# Substitutions in a nanobody directed at a Clostridiaceae MpsC domain

The nanobody covered a largely helical surface where the two ends of the target chain lie together, presenting leucine and phenylalanine side chains among lysines and glutamates. The target was the Na+-translocating membrane potential-generating system MpsC domain-containing protein from Clostridiaceae, possibly a single domain of it. All structures and effects on binding were predicted by computation, and none was measured.

Target sequence: MSLKGNLEMKISNALMHFEKEEIGRGAEEAMAHIFKDMIIVRLKKVLTPAEKRLAQSPEGRKTIKEFRYMLEDVLRSKLEAIIEDIVKVKVVSIHCDISTKTGEYLMVFVMEKDVESLFKE

Starting nanobody sequence: QVQLVESGGGLVQPGGSLRLSCAASGFTSSTKIMGWFRQDPGKEREFVAALEWGIDVTAYADSVKGRFTISRDNAKNTLYLQMNNPKPEDTAVYYCARIKNGYTDLNDIKNNYWGQGTQVTVSS

Folding the sequences together gives this model.
């Protein structure tokens, strides 16, 4: 039992909820890992039925990636607010990508400070 | 020097409520993990609840989830444990703690700072 694990679970739950509310499907599983100044989040199986069908062709896969990239840009401030409210450290940058092969959405939040060092003495 | 002073212990009936307080002083860092442990005679101290002061991330023992709430008052530098719907098995001496290794392992009580303890008795 650790506060690190509880904090990671709080982050993953918040982002799973976010994906469901903003994209409409959500993820089958979410995992968060705090590593120094990075928060690494993996959301599994996030492709909608329409996206799964589009992913069967090269142009469809390109369209999915462009759509998800544009959507992240529109939702960036909301993503930042979610993370900042939980860990109370400012987000410097967000790096996201979706795998059209596996349906995994990877997010990496680069934080202003080393989040681990805030809790270790 | 770190000082932790518990108060609010006493006798409570099942289904009632009791709030424990822990006045904390002597800390040099604004980031800290604090919590409550409890101990029956002849047994080891058992984790009850913990809170990280800056971001309010919390943890609870399964036996108290949904009944106990840990909180803090930053202005008074005071930690609280709200004990709702207490049961006879919650009878113990309750200790406030500064938890040194709680980020990684809340059960690693090595180097914890402890208060003197306050008795809570849940009568039938």
């Amino acid at each position: 039992m650790s506060l690190k694990g509880n904090l990671e679970m709080k982050i993953s739950n918040a982002l799973m909820h976010f994906e469901k509310e903003e994209i409409g499907r959500g993820a089958e599983e979410a995992m968060a890992h705090i590593f120094k100044d990075m928060i690494i989040v993996r959301l599994k199986k996030v492709l909608t039925p329409a996206e799964k069908r589009l992913a069967q062709s090269p142009e469809g896969r390109k369209t999915i990636k462009e759509f998800r990239y544009m959507l992240e840009d529109v939702l960036r401030s909301k993503l930042e607010a979610i993370i900042e409210d939980i860990v109370k450290v400012k987000v410097v940058s967000i790096h996201c990508d979706i795998s059209t092969k596996t349906g995994e959405y990877l997010m990496v939040f680069v934080m202003e400070k080393d989040v681990e060092s805030l809790f270790k003495e | 020097q770190v000082q932790l002073v518990e108060s609010g212990g006493g006798l409570v009936q099942p289904g009632g409520s009791l709030r424990l307080s822990c006045a904390a002083s002597g800390f040099t860092s604004s980031t800290k993990i604090m919590g409550w442990f409890r101990q029956d005679p002849g047994k080891e101290r058992e984790f009850v609840a913990a809170l990280e002061w800056g971001i309010d991330v919390t943890a609870y023992a399964d036996s108290v989830k949904g009944r106990f709430t840990i909180s803090r008052d930053n202005a008074k530098n005071t930690l609280y444990l709200q004990m709702n719907n207490p049961k006879p098995e919650d009878t113990a001496v309750y200790y406030c703690a500064r938890i040194k290794n709680g980020y990684t392992d809340l059960n690693d009580i090595k180097n914890n700072y402890w208060g003197q303890g306050t008795q809570v008795t849940v009568s039938s």

Residues are numbered sequentially along each chain, not by an antibody scheme. Each trial was made from, and compared with, the working design: the best sequence up to that point, initially the starting nanobody.

## 1. Positions 100 and 105

The binder received glutamate in place of Lys100 and threonine in place of Asp105, both in CDR3. Lys100 had formed a salt bridge with target Glu121, while Asp105 had only grazed target Met1 and Ser2.

Modelled in complex with the target, the variant appeared to be a weaker binder and was set aside. It adopted a different pose, in which neither new residue held a steady contact. Placing a negative charge opposite target Glu121 was a plausible cause, although the substitutions were not separated.

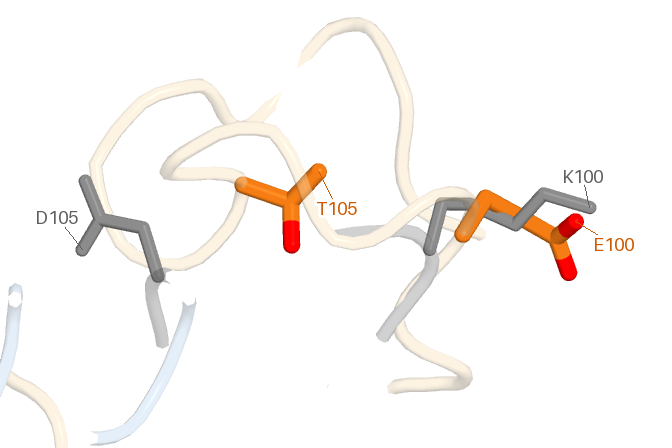
Glu100 and Thr105 with the old binder laid onto the new pose, showing old side chains in gray and new ones in orange; target residues, blue in close-ups, are too distant to appear here. These views use one predicted model apiece and draw its polar contacts as dashes; the discussion ignores those that don't recur across predictions.

## 2. Positions 31 and 57

Arginine was put in place of Thr31 in CDR1, and proline in place of Val57 in CDR2. Thr31 had hydrogen-bonded to the backbone of target Leu118, and Val57 had rested against target Leu3, Asn6 and Leu7.

Against the working design, the pair was predicted to leave a far poorer binder and was dropped. The complex could not be modelled with confidence. Proline restricts the backbone and may have disturbed the fit of CDR2.

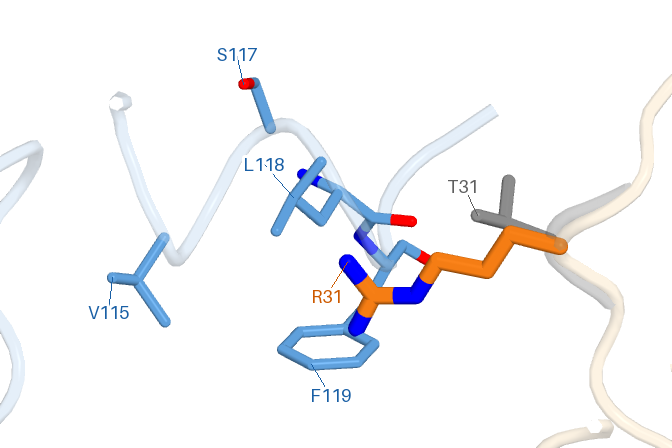
Arg31, with the variant laid onto the earlier pose, near target Val115, Ser117, Leu118 and Phe119.

## 3. Positions 55 and 59

CDR2 received tryptophan in place of Ile55 and arginine in place of Ala59. Ile55 had lain against target Leu7, Lys88 and Phe119, whereas Ala59 had just reached target Met1, Leu3 and Asn6.

With these substitutions, the nanobody was expected to be a much looser partner, and neither was kept. No reliable binding arrangement emerged. Both new side chains are much larger than the originals, so either could have crowded the interface.

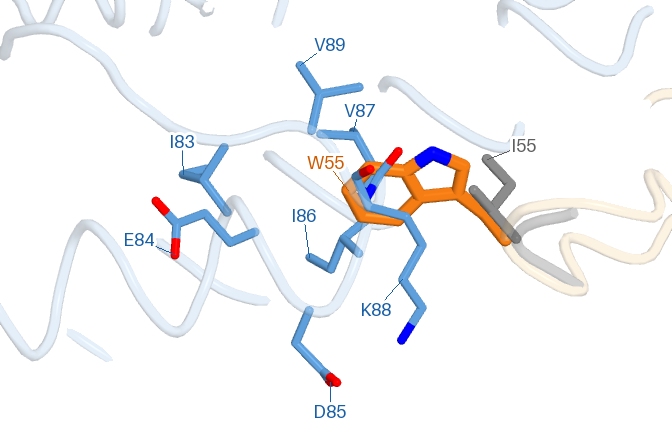
Trp55, with the variant laid onto the earlier pose, beside the target stretch from Ile83 to Val89.

## 4. Positions 55 and 106

This trial put phenylalanine in place of Ile55, the CDR2 contact for target Leu7, Lys88 and Phe119, and tyrosine in place of Leu106 in CDR3. Leu106 had covered target Met1, Ser2 and Leu3 and shared a backbone hydrogen bond with that methionine.

The prediction placed the variant far behind the working design, which stayed unchanged. Its position on the target was uncertain. Rigid aromatic rings may have fitted poorly where branched aliphatic side chains had sat.

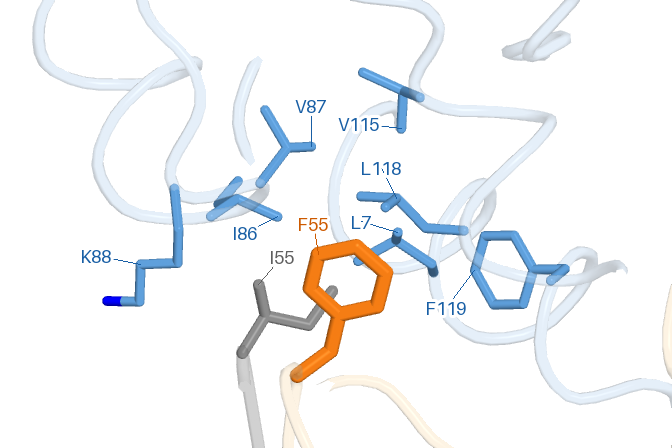
Phe55 among target Leu7, Val87, Lys88, Leu118 and Phe119.

## 5. Positions 103 and 106

CDR3 received valine in place of Tyr103 and isoleucine in place of Leu106, which had covered the target's first three residues. Tyr103 had made backbone hydrogen bonds with target Leu3 and Lys4 and lain against target Lys4, Glu116 and Phe119.

In the model, this variant seemed a much weaker binder and was discarded. No dependable pose was found. Valine was probably too short to span both ends of the target as tyrosine had, and isoleucine's branch near the backbone may have added to the cost.

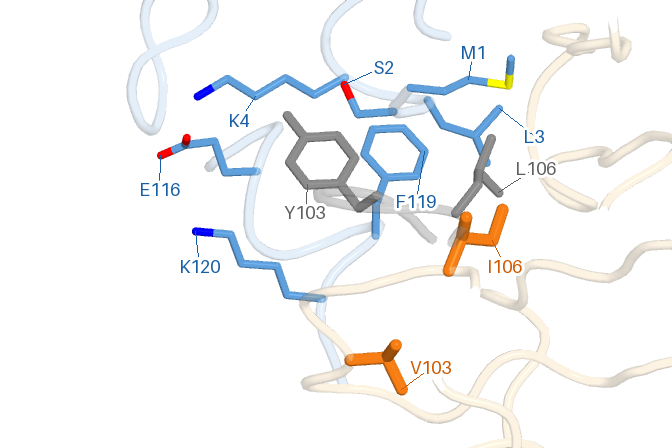
Val103 and Ile106, with the variant laid onto the earlier pose, near target Met1 to Lys4, Glu116 and Phe119.

## 6. Positions 103 and 106

Isoleucine in place of Leu106 was next paired with lysine in place of Tyr103. The original CDR3 residues had together held target Met1 to Lys4.

Relative to the working design, a far poorer binder was predicted, and the pair was rejected. The model was too uncertain to assign contacts. Lysine lacks tyrosine's flat packing surface and might be repelled by target Lys4, but the binder's Ile106, shared with trial 5, could also explain both results.

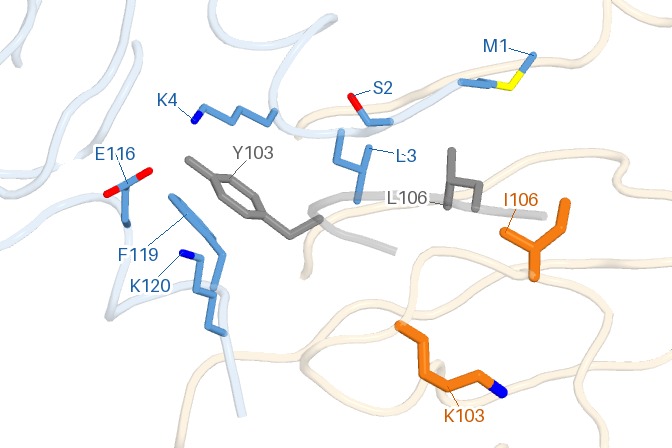
Lys103 and Ile106, with the variant laid onto the earlier pose, near target Met1 to Lys4, Glu116 and Lys120.

## 7. Positions 98 and 102

Serine was put in place of Arg98 and alanine in place of Gly102, both in CDR3. Arg98 had formed a salt bridge with target Glu121, and Gly102 a backbone hydrogen bond with target Leu3.

The target was expected to find this variant a much looser partner, so it was not retained. It had no well-defined placement. Serine cannot form a salt bridge, and even a methyl group at position 102 may have hindered the close approach of the backbones.

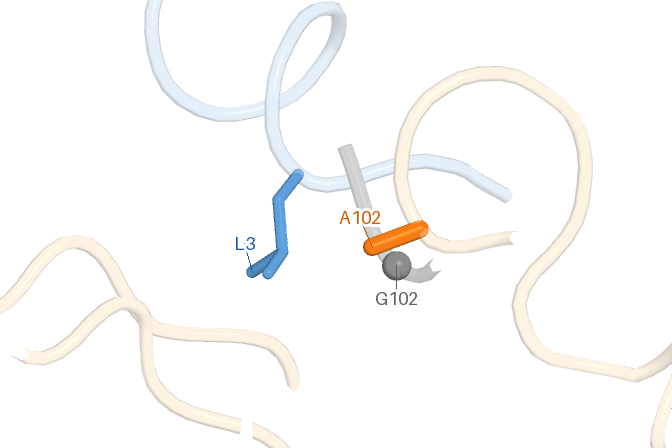
Ala102 beside target Leu3.

## 8. Positions 104 and 106

CDR3 received valine in place of Thr104 and aspartate in place of Leu106. Thr104 had only brushed target Met1 and Ser2, while Leu106 had packed against both and against target Leu3.

This variant came out far behind the working design in the prediction and was dropped. The modelling gave no trustworthy complex. A carboxylate against the target's nonpolar Met1 and Leu3 was a likely liability, although a contribution from the valine could not be excluded.

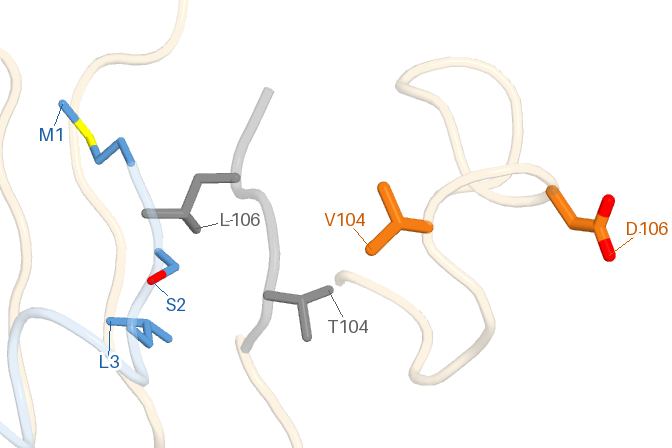
Val104 and Asp106, with the variant laid onto the earlier pose, near target Met1, Ser2 and Leu3.

## 9. Positions 31 and 57

The binder received arginine in place of Thr31 and aspartate in place of Val57. The threonine had bonded to the backbone of target Leu118, and the valine had contacted target Leu3, Asn6 and Leu7.

Modelled with the target, the variant looked a much weaker binder and was set aside. Its pose remained unresolved. As in trial 2, losing valine's fit against the target's leucines was a plausible cause, here compounded by the cost of burying a charge.

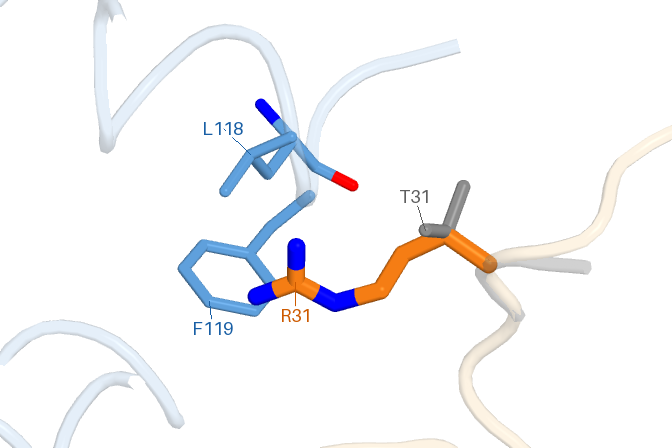
Arg31, with the variant laid onto the earlier pose, beside target Leu118 and Phe119.

## 10. Positions 102 and 103

Leucine was put in place of both Gly102 and Tyr103. This CDR3 segment had paired with the backbone of target Leu3 and Lys4, with the tyrosine also reaching target Glu116 and Phe119.

Compared with the working design, the substitutions were predicted to give a far poorer binder and were not kept. No convincing pose was obtained. Added bulk at position 102, loss of the ring at 103, or both may have disrupted the pairing.

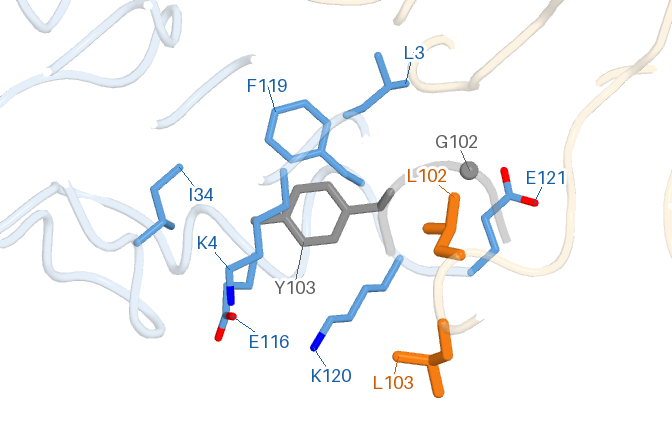
Leu102 and Leu103, with the variant laid onto the earlier pose, near target Leu3, Lys4, Ile34, Glu116 and Phe119.

## 11. Positions 31 and 98

Arginine in place of Thr31 in CDR1 was combined with lysine in place of Arg98 in CDR3. The old residues had engaged the backbone of target Leu118 and the charge of target Glu121, respectively.

The nanobody was expected to be an essentially unchanged partner, and the working design stood. Its Arg31 lay against target Leu118, and its Lys98 preserved the salt bridge, although its Lys100 lost its own. Binder Ile33 gained contact with target Phe119, and binder Ala59 with target Met1. Conserving the charge at 98 apparently sufficed. The tolerance of Arg31 here also suggested that position 57 was the main problem in trials 2 and 9.

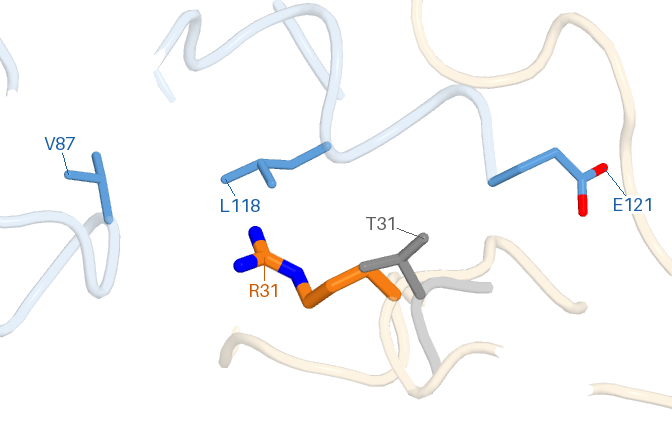
Arg31 with target Val87, Leu118 and Glu121.

## 12. Positions 33 and 58

Threonine was put in place of Ile33 in CDR1, and arginine in place of Thr58 in CDR2. Ile33 had touched target Leu3, and the backbone of Thr58 had hydrogen-bonded to target Asn6.

The prediction put this variant ahead, and it became the working design. Both new residues preserved those contacts. Binder Asp56 gained a salt bridge and a backbone hydrogen bond with target Lys10, and binder Thr31 bonded to the backbone of target Lys120, while binder Tyr103 lost its backbone bond to target Leu3. The benefit may therefore have come indirectly, through resettling of the loops, and could not be assigned to either substitution.

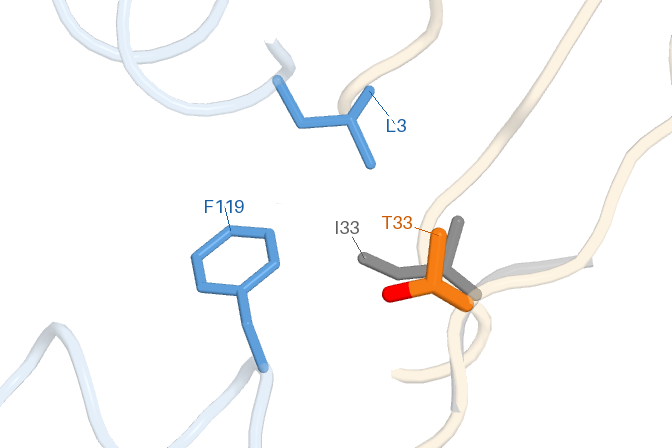
Thr33 with target Leu3 and Phe119.

## 13. Positions 31 and 54

The binder received tyrosine in place of Thr31 in CDR1 and valine in place of Gly54 in CDR2. Thr31 had hydrogen-bonded to the backbone of target Lys120, and Gly54 had scarcely reached target Lys88.

Modelled in the complex, the variant appeared to be a stronger binder, and both substitutions joined the working design. Tyr31 rested on target Leu118, and Val54 on target Lys88. Binder Ile55 lost contact with that lysine, and binder Asp56 lost its bonds to target Lys10. New packing against leucine and the hydrocarbon stem of lysine may have outweighed the lost polar contacts, though each substitution's share was unknown.

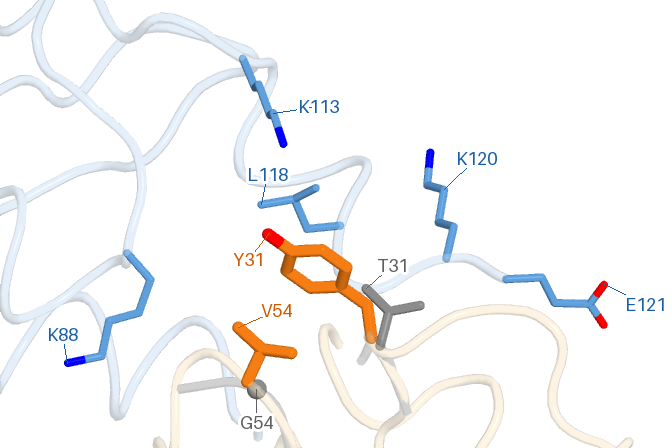
Tyr31 and Val54 with target Lys88, Lys113, Leu118, Lys120 and Glu121.

## 14. Positions 31 and 58

Arginine was put in place of the binder's Tyr31, and threonine in place of its Arg58. Tyr31 had lain on target Leu118, and the backbone of Arg58 had bonded to target Asn6.

Against the working design, the pair was predicted to leave a far poorer binder and was rejected. Both contacts persisted, but Arg31 now sat near the positive charge of target Lys113. Repulsion may have contributed, although arginine had been tolerated in the different background of trial 11. The return to Thr58 may also have mattered.

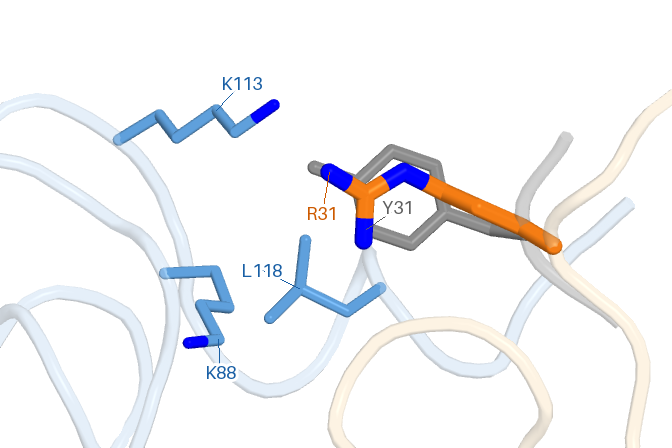
Arg31 with target Lys88, Lys113 and Leu118.

## 15. Positions 52 and 100

The binder received methionine in place of Glu52 in CDR2 and arginine in place of Lys100 in CDR3. Glu52 had lain against target Phe119, and Lys100 had formed a salt bridge with target Glu121.

The resulting nanobody was expected to be a looser partner and was not adopted. Met52 contacted target Leu3 as well as Phe119, but Arg100 only skimmed target Lys120 and Glu121. Binder Tyr31 gained contact with target Phe119, and binder Tyr103 reached target Lys120 but lost its hydrogen bond to target Glu116. Binder Val57 came away from target Leu3 and Phe119, possibly displaced by methionine. The missing salt bridge may have added to the cost, although its loss was tolerated in trial 11.

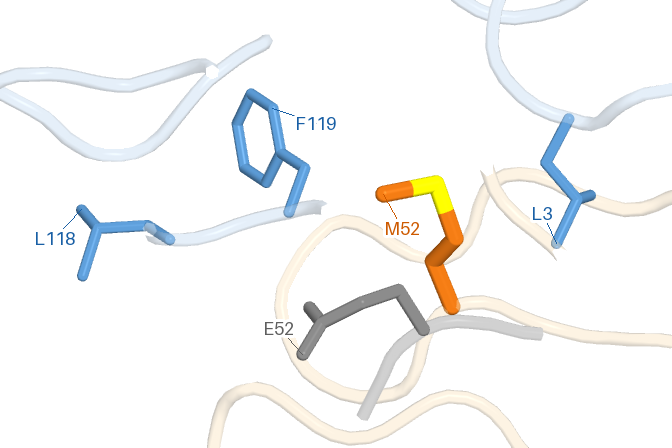
Met52 with target Leu3, Leu118 and Phe119.

## The resulting design

The best design was that of trial 13, predicted to bind far better than the start and with a confidently modelled interface. It carried tyrosine in place of Thr31, threonine in place of Ile33, valine in place of Gly54 and arginine in place of Thr58.

Final sequence: QVQLVESGGGLVQPGGSLRLSCAASGFTSSYKTMGWFRQDPGKEREFVAALEWVIDVRAYADSVKGRFTISRDNAKNTLYLQMNNPKPEDTAVYYCARIKNGYTDLNDIKNNYWGQGTQVTVSS

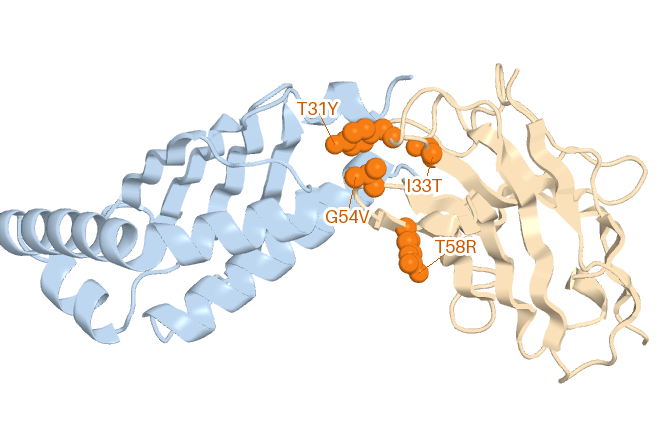
The whole final complex, with the target in pale blue, the binder in pale orange and side chains that differ from the start as orange spheres.

## What the predictions favored

The predictions favored a CDR3 that paired with the target's N-terminal backbone, using glycine at 102, tyrosine at 103 and leucine at 106. They also favored branched aliphatic residues at binder positions 55 and 57, over target Leu3, Leu7 and Phe119, and lysine at 100 facing target Glu121. Framework Phe47 contacted target Met1 but was never varied.

Gains came around this core, from threonine at 33 together with arginine at 58, and from an aromatic ring at 31 together with a small hydrophobic side chain at 54. Because all substitutions came in pairs, preferences at single positions remained inferences.

The predictions argued against acidic residues at binder positions 57, 100 and 106, proline at 57, aromatic bulk at 55 or 106, enlarging Gly102 and removing the ring of Tyr103. Even isoleucine at 106 was suspect, as was a positive charge at 31 when it lay near target Lys113.